The target is protein FAM72 from Fungi incertae sedis.

Target sequence: MHHHFRSKTVCKLNCAHCDNSVCARGMKAMLLADTRIELYSTDVPPFSVQLVGEDYMTQNCQCKIRDVACLTCGNVLGYHITQPCQQCMEACNNGHLWMFHTEAVTSEERLDPEGMFVWWFL

Starting minibinder sequence: MSEEEERRLWREVDRAIERGVAEGLSAKETFREVRKIAGDSPETREIRYLASKAIRRAKGLAPQ

A model of the two together, with the target as the first chain:
Amino acid sequence: MHHHFRSKTVCKLNCAHCDNSVCARGMKAMLLADTRIELYSTDVPPFSVQLVGEDYMTQNCQCKIRDVACLTCGNVLGYHITQPCQQCMEACNNGHLWMFHTEAVTSEERLDPEGMFVWWFL
Amino acid sequence: MSEEEERRLWREVDRAIERGVAEGLSAKETFREVRKIAGDSPETREIRYLASKAIRRAKGLAPQ
């Protein structure tokens, strides 16, 4: 049994500028288009944020995205993938459509009532 | 806010972004300066969003 399969904890995410709580179910991930780029992703709509601006395409693929900003301070936190491109749909994809820039949020590992880490993959 | 006030505010915000980039401030530090100028009211939320986006683009932090 390889204990290494439990490599992803669930994180709570807050706005780095004003500490507003924005996500209770974050996962640290790498961008499919460039795995050197780390970010946080989630499979549920975040809290206390707003979708802003119009859809636009990312630089490295043909995904359409909209910026996500903190509802409190206005800082851009990340983006929502409104239409994944064909390449991203065909590649290894965890189904997460909400992304947070690592420098725009702070994270803390989420604990259950017994004080144990909550894990994505069990 | 009047159109004149909005244009004046954006010019001040834009100068703060230019200074932050020129002085090597981080995106976080630069946005903090923008917040000092624009305030935190809902009236300036769009300006603060546009500033945040501009700062990120200037720092090479736009979505890949």
């Amino acid at each position: 049994m390889h204990h290494h399969f439990r490599s992803k904890t669930v994180c709570k995410l807050n706005c780095a500028h004003c500490d507003n709580s924005v996500c209770a179910r974050g996962m640290k991930a790498m961008l499919l288009a460039d795995t050197r780029i780390e970010l946080y992703s989630t499979d549920v709509p975040p809290f206390s944020v707003q979708l802003v601006g119009e859809d636009y395409m990312t630089q490295n693929c043909q995904c359409k995205i909209r910026d996500v900003a903190c509802l409190t301070c206005g800082n851009v936190l990340g983006y929502h993938i409104t239409q994944p491109c064909q390449q991203c749909m065909e590649a290894c994809n965890n189904g997460h459509l909400w992304m947070f820039h690592t420098e725009a949020v702070t994270s803390e590992e989420r604990l259950d009532p017994e004080g144990m880490f909550v894990w994505w993959f069990l | 806010m009047s159109e004149e006030e909005e244009r004046r505010l954006w010019r001040e915000v834009d100068r703060a972004i230019e200074r932050g980039v020129a002085e090597g401030l981080s995106a976080k530090e630069t946005f903090r300066e923008v917040r000092k100028i624009a305030g935190d009211s809902p009236e300036t939320r769009e300006i603060r969003y546009l500033a945040s986006k501009a700062i990120r683009r200037a720092k090479g932090l736009a979505p890949q």

Every structure and outcome here comes from computation, not from measurement in an assay.

The first candidate is S52→N, in the binder's third helix. S52 nestles against the target's N75 and V76, hydrogen-bonding to N75 and to the V76 backbone. The replacement is predicted to be severely damaging, and no reliable bound arrangement emerges. Asparagine can also form hydrogen bonds, but it is probably too large for a space that suits serine.

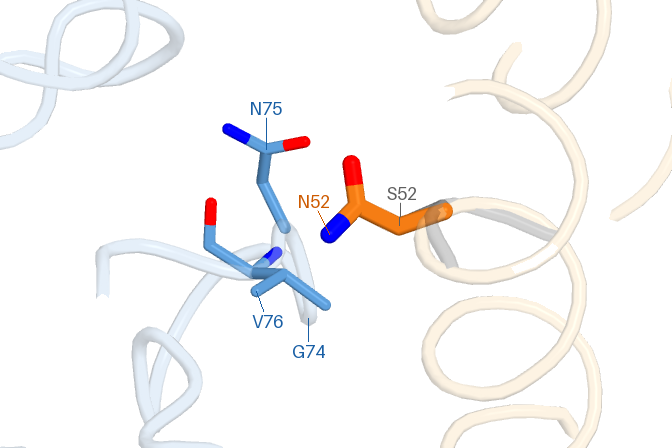
S52→N is overlaid on the earlier pose near G74, N75 and V76, with the old side chain gray, the new one orange and target residues blue. The close-ups each come from a single predicted structure, whose polar contacts are dashed; a bond that most other predictions lack is treated as absent in the text.

R45→N changes a third-helix arginine that only grazes the target's Q50 and L71. The prediction is heavily damaging, with the binder's placement left uncertain. Such faint contacts hardly explain the loss, though asparagine's short reach and poor fit to helices may contribute.

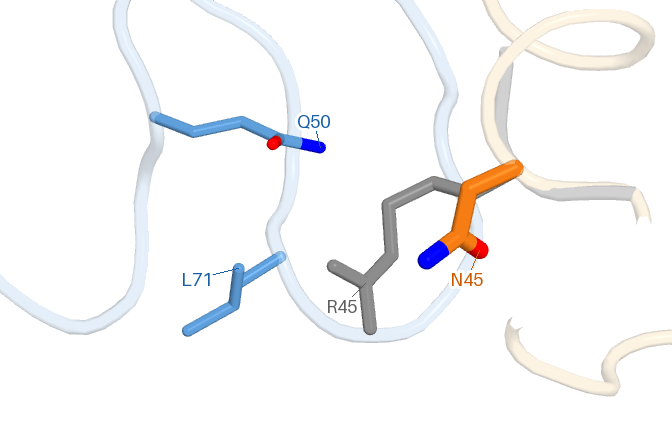
R45→N is overlaid on the earlier pose beside target Q50 and L71.

One helical turn along comes Y49→R. The tyrosine lies across the target's V52, G53, D67 and V76 and hydrogen-bonds to D67. This candidate is predicted to be very damaging and yields no dependable complex. Although arginine could in principle pair with D67, its charge likely sits badly between the valines.

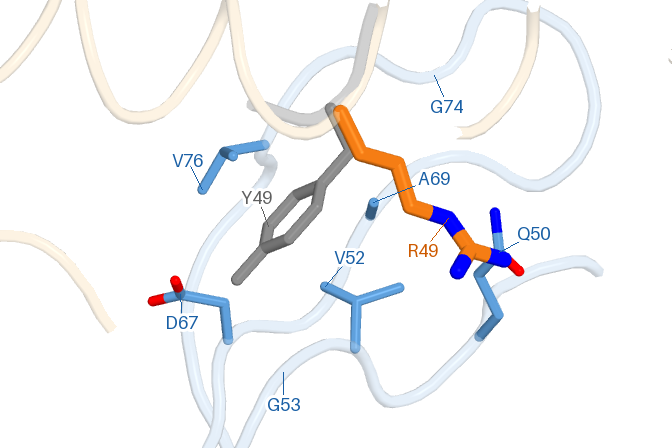
Y49→R is overlaid on the earlier pose among target V52, G53, D67 and V76.

In the second helix, R35→F replaces an arginine resting against the target's C73. It is predicted to be advantageous, and this candidate becomes the running best. Phenylalanine keeps the same contact, so the gain plausibly comes from giving the cysteine a nonpolar neighbor in place of a charged one.

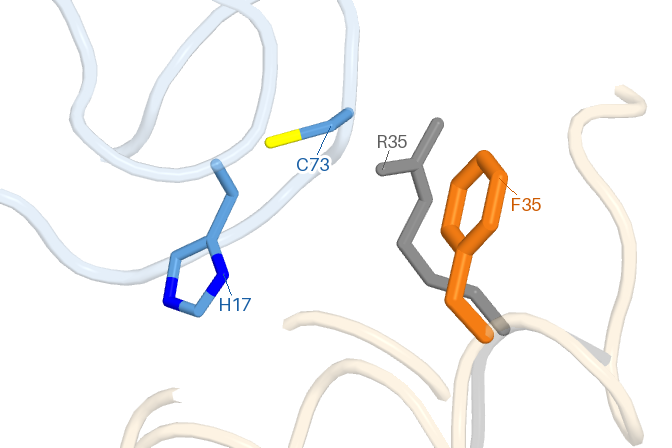
R35→F is shown with target H17 and C73.

R45→Y + L61→Q pairs a change at the arginine skimming target Q50 and L71 with one at a tail leucine leaning on target E103. Together they are predicted to be advantageous, and both join F35 in the running best. Y45 hydrogen-bonds to the target's Q50 and C70 backbone while lying against Q50, L71 and G74. Q61 merely brushes target H101 and E103. Elsewhere, binder R48 gains a hydrogen bond to the T72 backbone and P63 meets H101, while R56 loses its bond to H101. The tyrosine's broad ring and hydroxyl offer an appealing explanation, but neither replacement is tested alone.

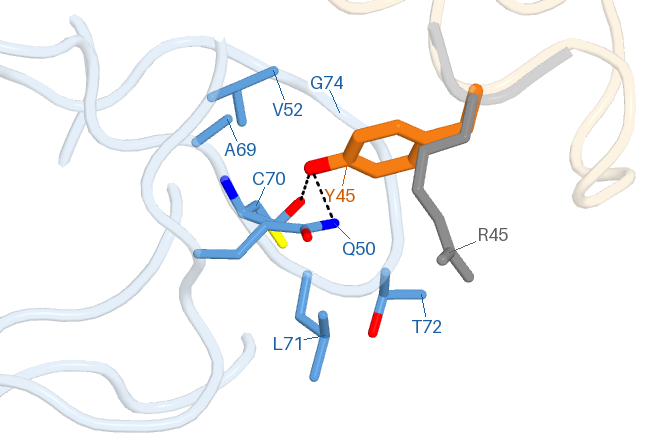
R45→Y is shown with target Q50, C70, L71 and G74.

A27→Q enlarges a second-helix alanine that just reaches the target's E103. The predicted effect is damaging. Glutamine makes no firmer contact, and although binder R56 regains its hydrogen bond to target H101, P63 loses touch with that histidine. These small shifts leave the cause unclear.

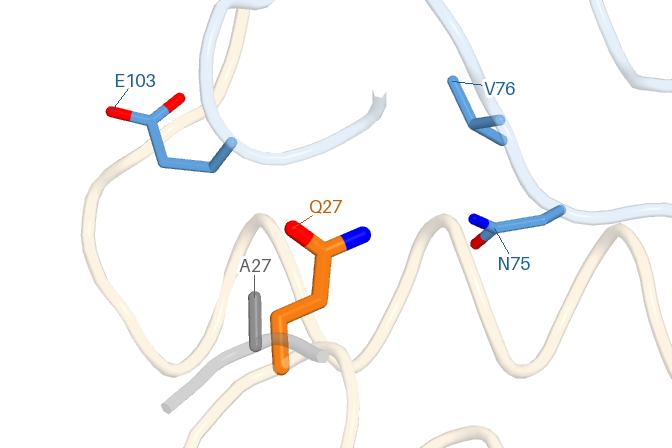
A27→Q is shown near target N75, V76 and E103.

F31→M alters the second-helix ring that covers the target's H17, C73 and N75. Methionine is predicted to be strongly damaging. It retains only H17, and a hydrogen bond gained between binder K28 and the target's A16 backbone does not compensate. A slender, flexible chain apparently cannot span this patch as the flat ring does.

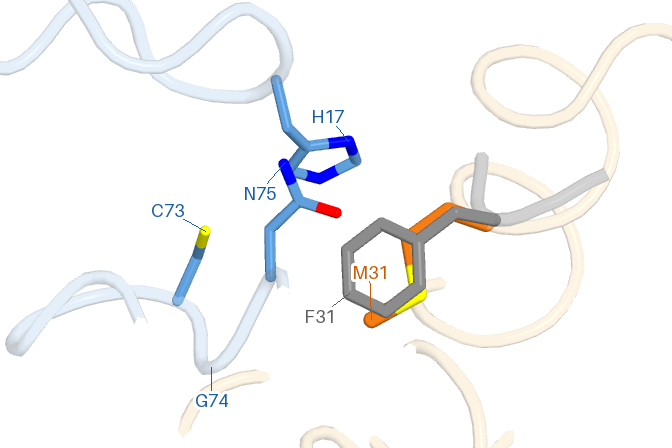
F31→M is shown with target H17, C73 and N75.

Y49→M replaces the tyrosine that, in the running best, contacts target V52, D67 and V76 and hydrogen-bonds to D67. This is predicted to be tolerated, with essentially no change, so the running best keeps tyrosine. M49 touches V52 and G74, while binder Y45 picks up target C73 and R56 bonds to N75. The D67 hydrogen bond thus seems dispensable when an uncharged side chain still fits the site and neighbors adjust.

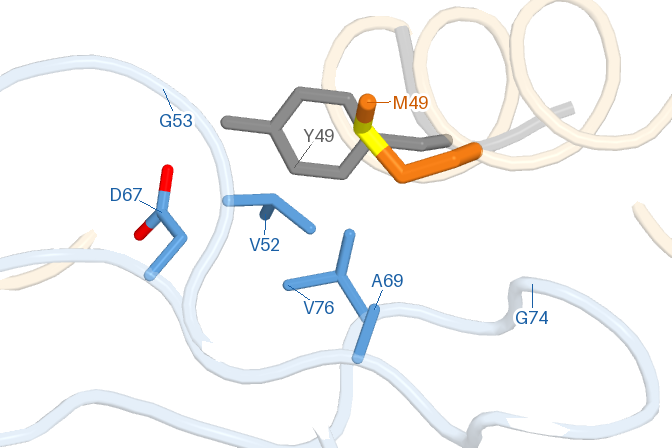
Y49→M is shown among target V52, D67, G74 and V76.

F31→W puts a larger ring in place of the phenylalanine over target H17, C73 and N75. The candidate is predicted to be damaging. Yet tryptophan keeps those contacts, adds G74 and hydrogen-bonds to H17, and binder R56 bonds to target H101 again. The contacts do not explain the decline, though the extra bulk may fit awkwardly. More contacts need not mean a better design.

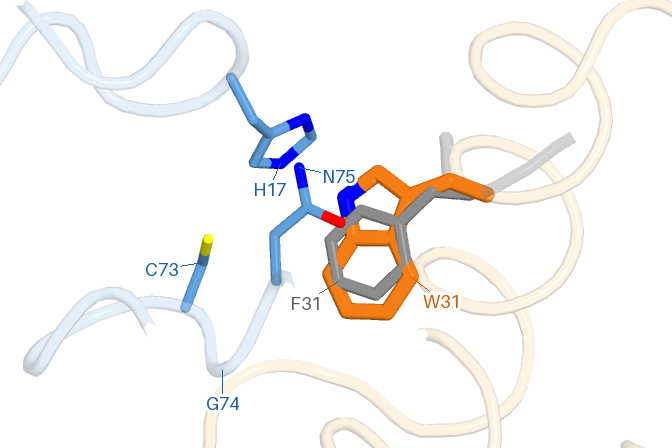
F31→W is shown with target H17, C73, G74 and N75.

R48→L + Y49→F changes adjacent third-helix residues. R48 hydrogen-bonds to the target backbone at T72 and C73, and Y49 covers V52 and V76 while bonding to D67. The pair is predicted to be severely damaging, with no trustworthy binding mode. Neither new side chain can donate a hydrogen bond. Since methionine is tolerated at 49, suspicion falls more on losing R48, but this remains an inference.

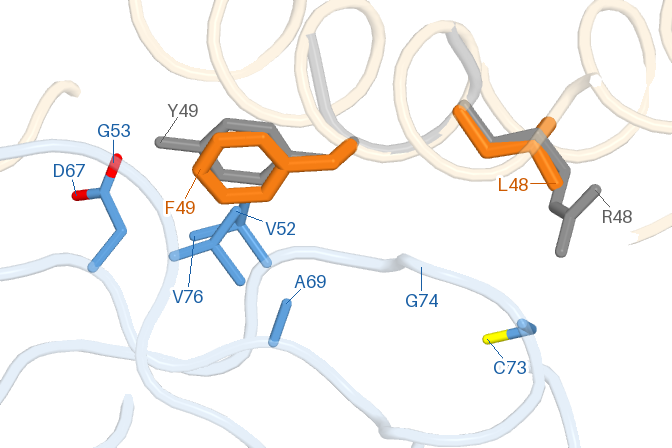
R48→L + Y49→F is overlaid on the earlier pose near target V52, D67, C73 and V76.

F35→L + R48→H replaces the ring now resting on target H17 and C73, along with the arginine bonded to the T72 and C73 backbone. A damaging effect is predicted. L35 touches only H17, while H48 keeps the C73 bond and meets G74 but misses T72. Binder Y49 also loses target D67 and V76, although K28 gains a bond to the A16 backbone. Both new side chains are shorter and may loosen the hold on the target's C73 loop, but their effects cannot be separated.

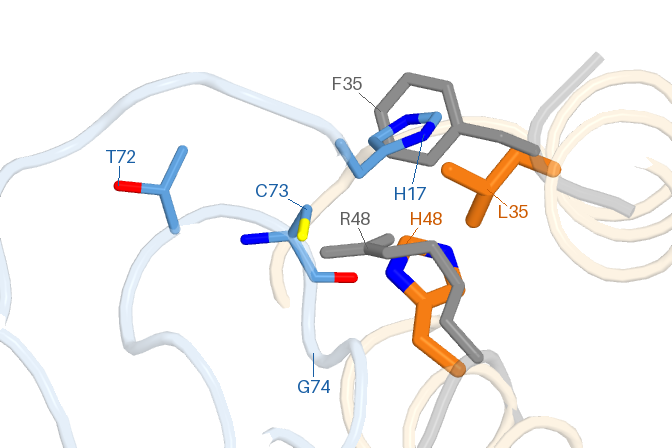
F35→L + R48→H is shown with target H17, T72, C73 and G74.

A27→M + Y49→I changes the alanine at the fringe of target E103 and the tyrosine over V52, D67 and V76. The combination is predicted to be heavily damaging. M27 now presses on E103, and I49 contacts V52, A69 and G74. Binder K28 gains a bond to A16 and K53 meets V76, but R48 loses T72 and P63 loses H101. Branched isoleucine may adapt less well than methionine at 49, or added bulk at 27 may be responsible, as glutamine there also costs P63 that contact.

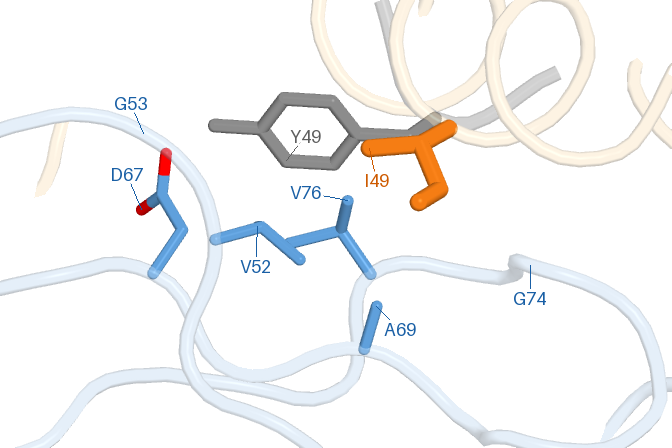
Y49→I is shown among target V52, A69, G74 and V76.

Y45→D + R48→K alters the tyrosine bonded to target Q50 and the C70 backbone, plus the arginine bonded to the T72 and C73 backbone. Predicted to be very damaging, this candidate has no well-defined position on the target. Aspartate lacks the ring's reach, and lysine keeps the charge but lacks arginine's forked array of hydrogen-bond donors. Either loss could matter.

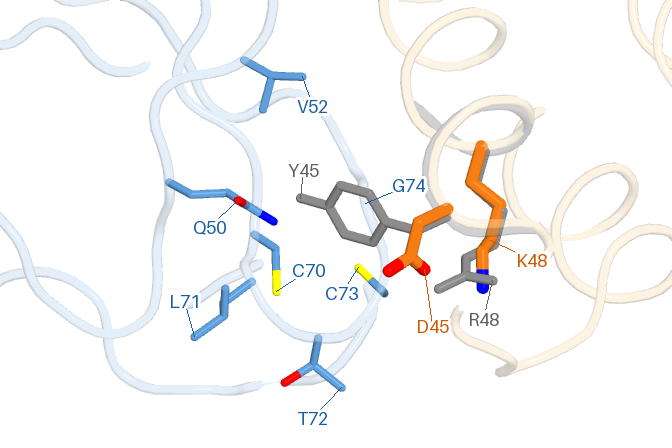
Y45→D + R48→K is overlaid on the earlier pose near target Q50, C70, T72 and C73.

In the binder's tail, P63→S replaces a proline tucked against the target's I65, Y79 and H101. The replacement is predicted to be strongly damaging, and the complex can no longer be modelled with confidence. Proline probably supplies both a nonpolar surface for this patch and stiffness for the tail, and serine offers neither.

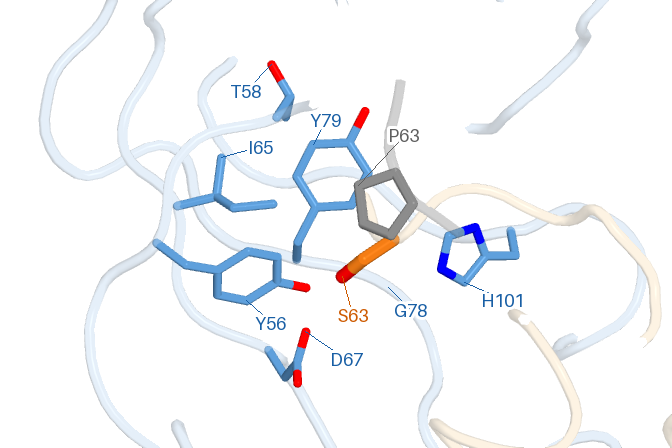
P63→S is overlaid on the earlier pose near target I65, Y79 and H101.

Y49→K + P63→Q changes both the tyrosine over target V52, D67 and V76 and the proline against I65, Y79 and H101. Here the prediction is severely damaging, with no convincing docked structure. The result echoes arginine at 49 and serine at 63, so putting a charged or polar group at either largely nonpolar site might be enough.

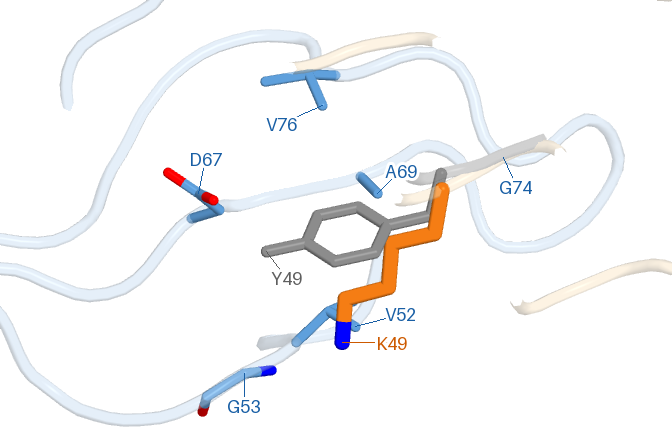
Y49→K is overlaid on the earlier pose among target V52, D67 and V76.

L50→R changes a third-helix leucine with no lasting contact with the target. It is predicted to be advantageous and is carried into the running best. Arginine makes no steady contact either, so the interface does not explain the gain. An effect on the binder's own fold or surface charge is possible.

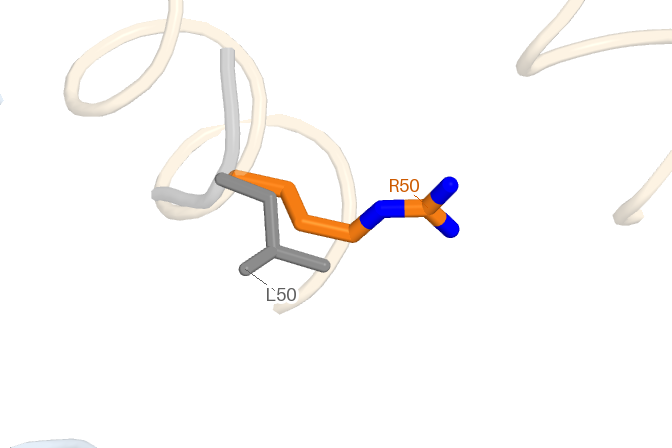
L50→R is shown with no target residue close enough to be drawn.

S52→F replaces the serine hydrogen-bonded to target N75 and the V76 backbone. The outcome is predicted to be very damaging, and the binder finds no reliable placement. The ring cannot make those bonds and, like asparagine, probably crowds a close approach between the proteins.

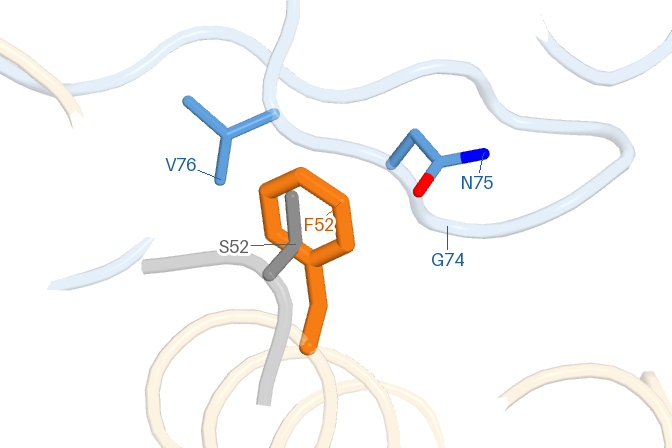
S52→F is shown with target G74, N75 and V76.

The best design overall carries R35→F + R45→Y + L50→R + L61→Q. It is predicted to be far better than the start, with a confidently modelled interface.

Final sequence: MSEEEERRLWREVDRAIERGVAEGLSAKETFREVFKIAGDSPETYEIRYRASKAIRRAKGQAPQ

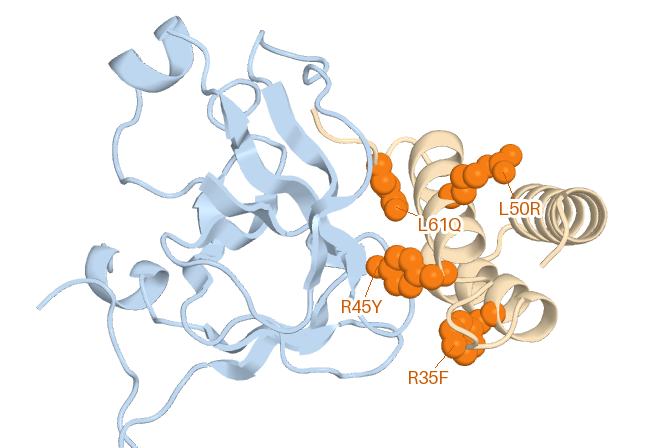
The final complex shows the target in pale blue, the binder in pale orange and the side chains that differ from the start as orange spheres.

The predictions favor a binder that closely surrounds the target's stretch from C70 to V76. On the second helix, they favor phenylalanine at 31 and 35, covering target H17 and C73. On the third, they favor a small hydrogen-bonding serine at 52 against N75 and V76, and uncharged tyrosine or methionine at 49 over V52. Tyrosine at 45, reaching Q50 and C70, and arginine at 48, bonding to the T72 and C73 backbone, also look valuable, though that evidence comes from paired replacements. In the tail, proline at 63 suits target I65, Y79 and H101. Binder K53 and R56 form salt bridges with target D67 and E103, and Q64 bonds to N60, but these positions are untested. Arginine at 50 is favored despite lying off the interface.

The predictions disfavor larger side chains at 27 and 52, methionine or tryptophan at 31, short polar residues at 45, positive charge at 49 and polar replacements for the proline at 63.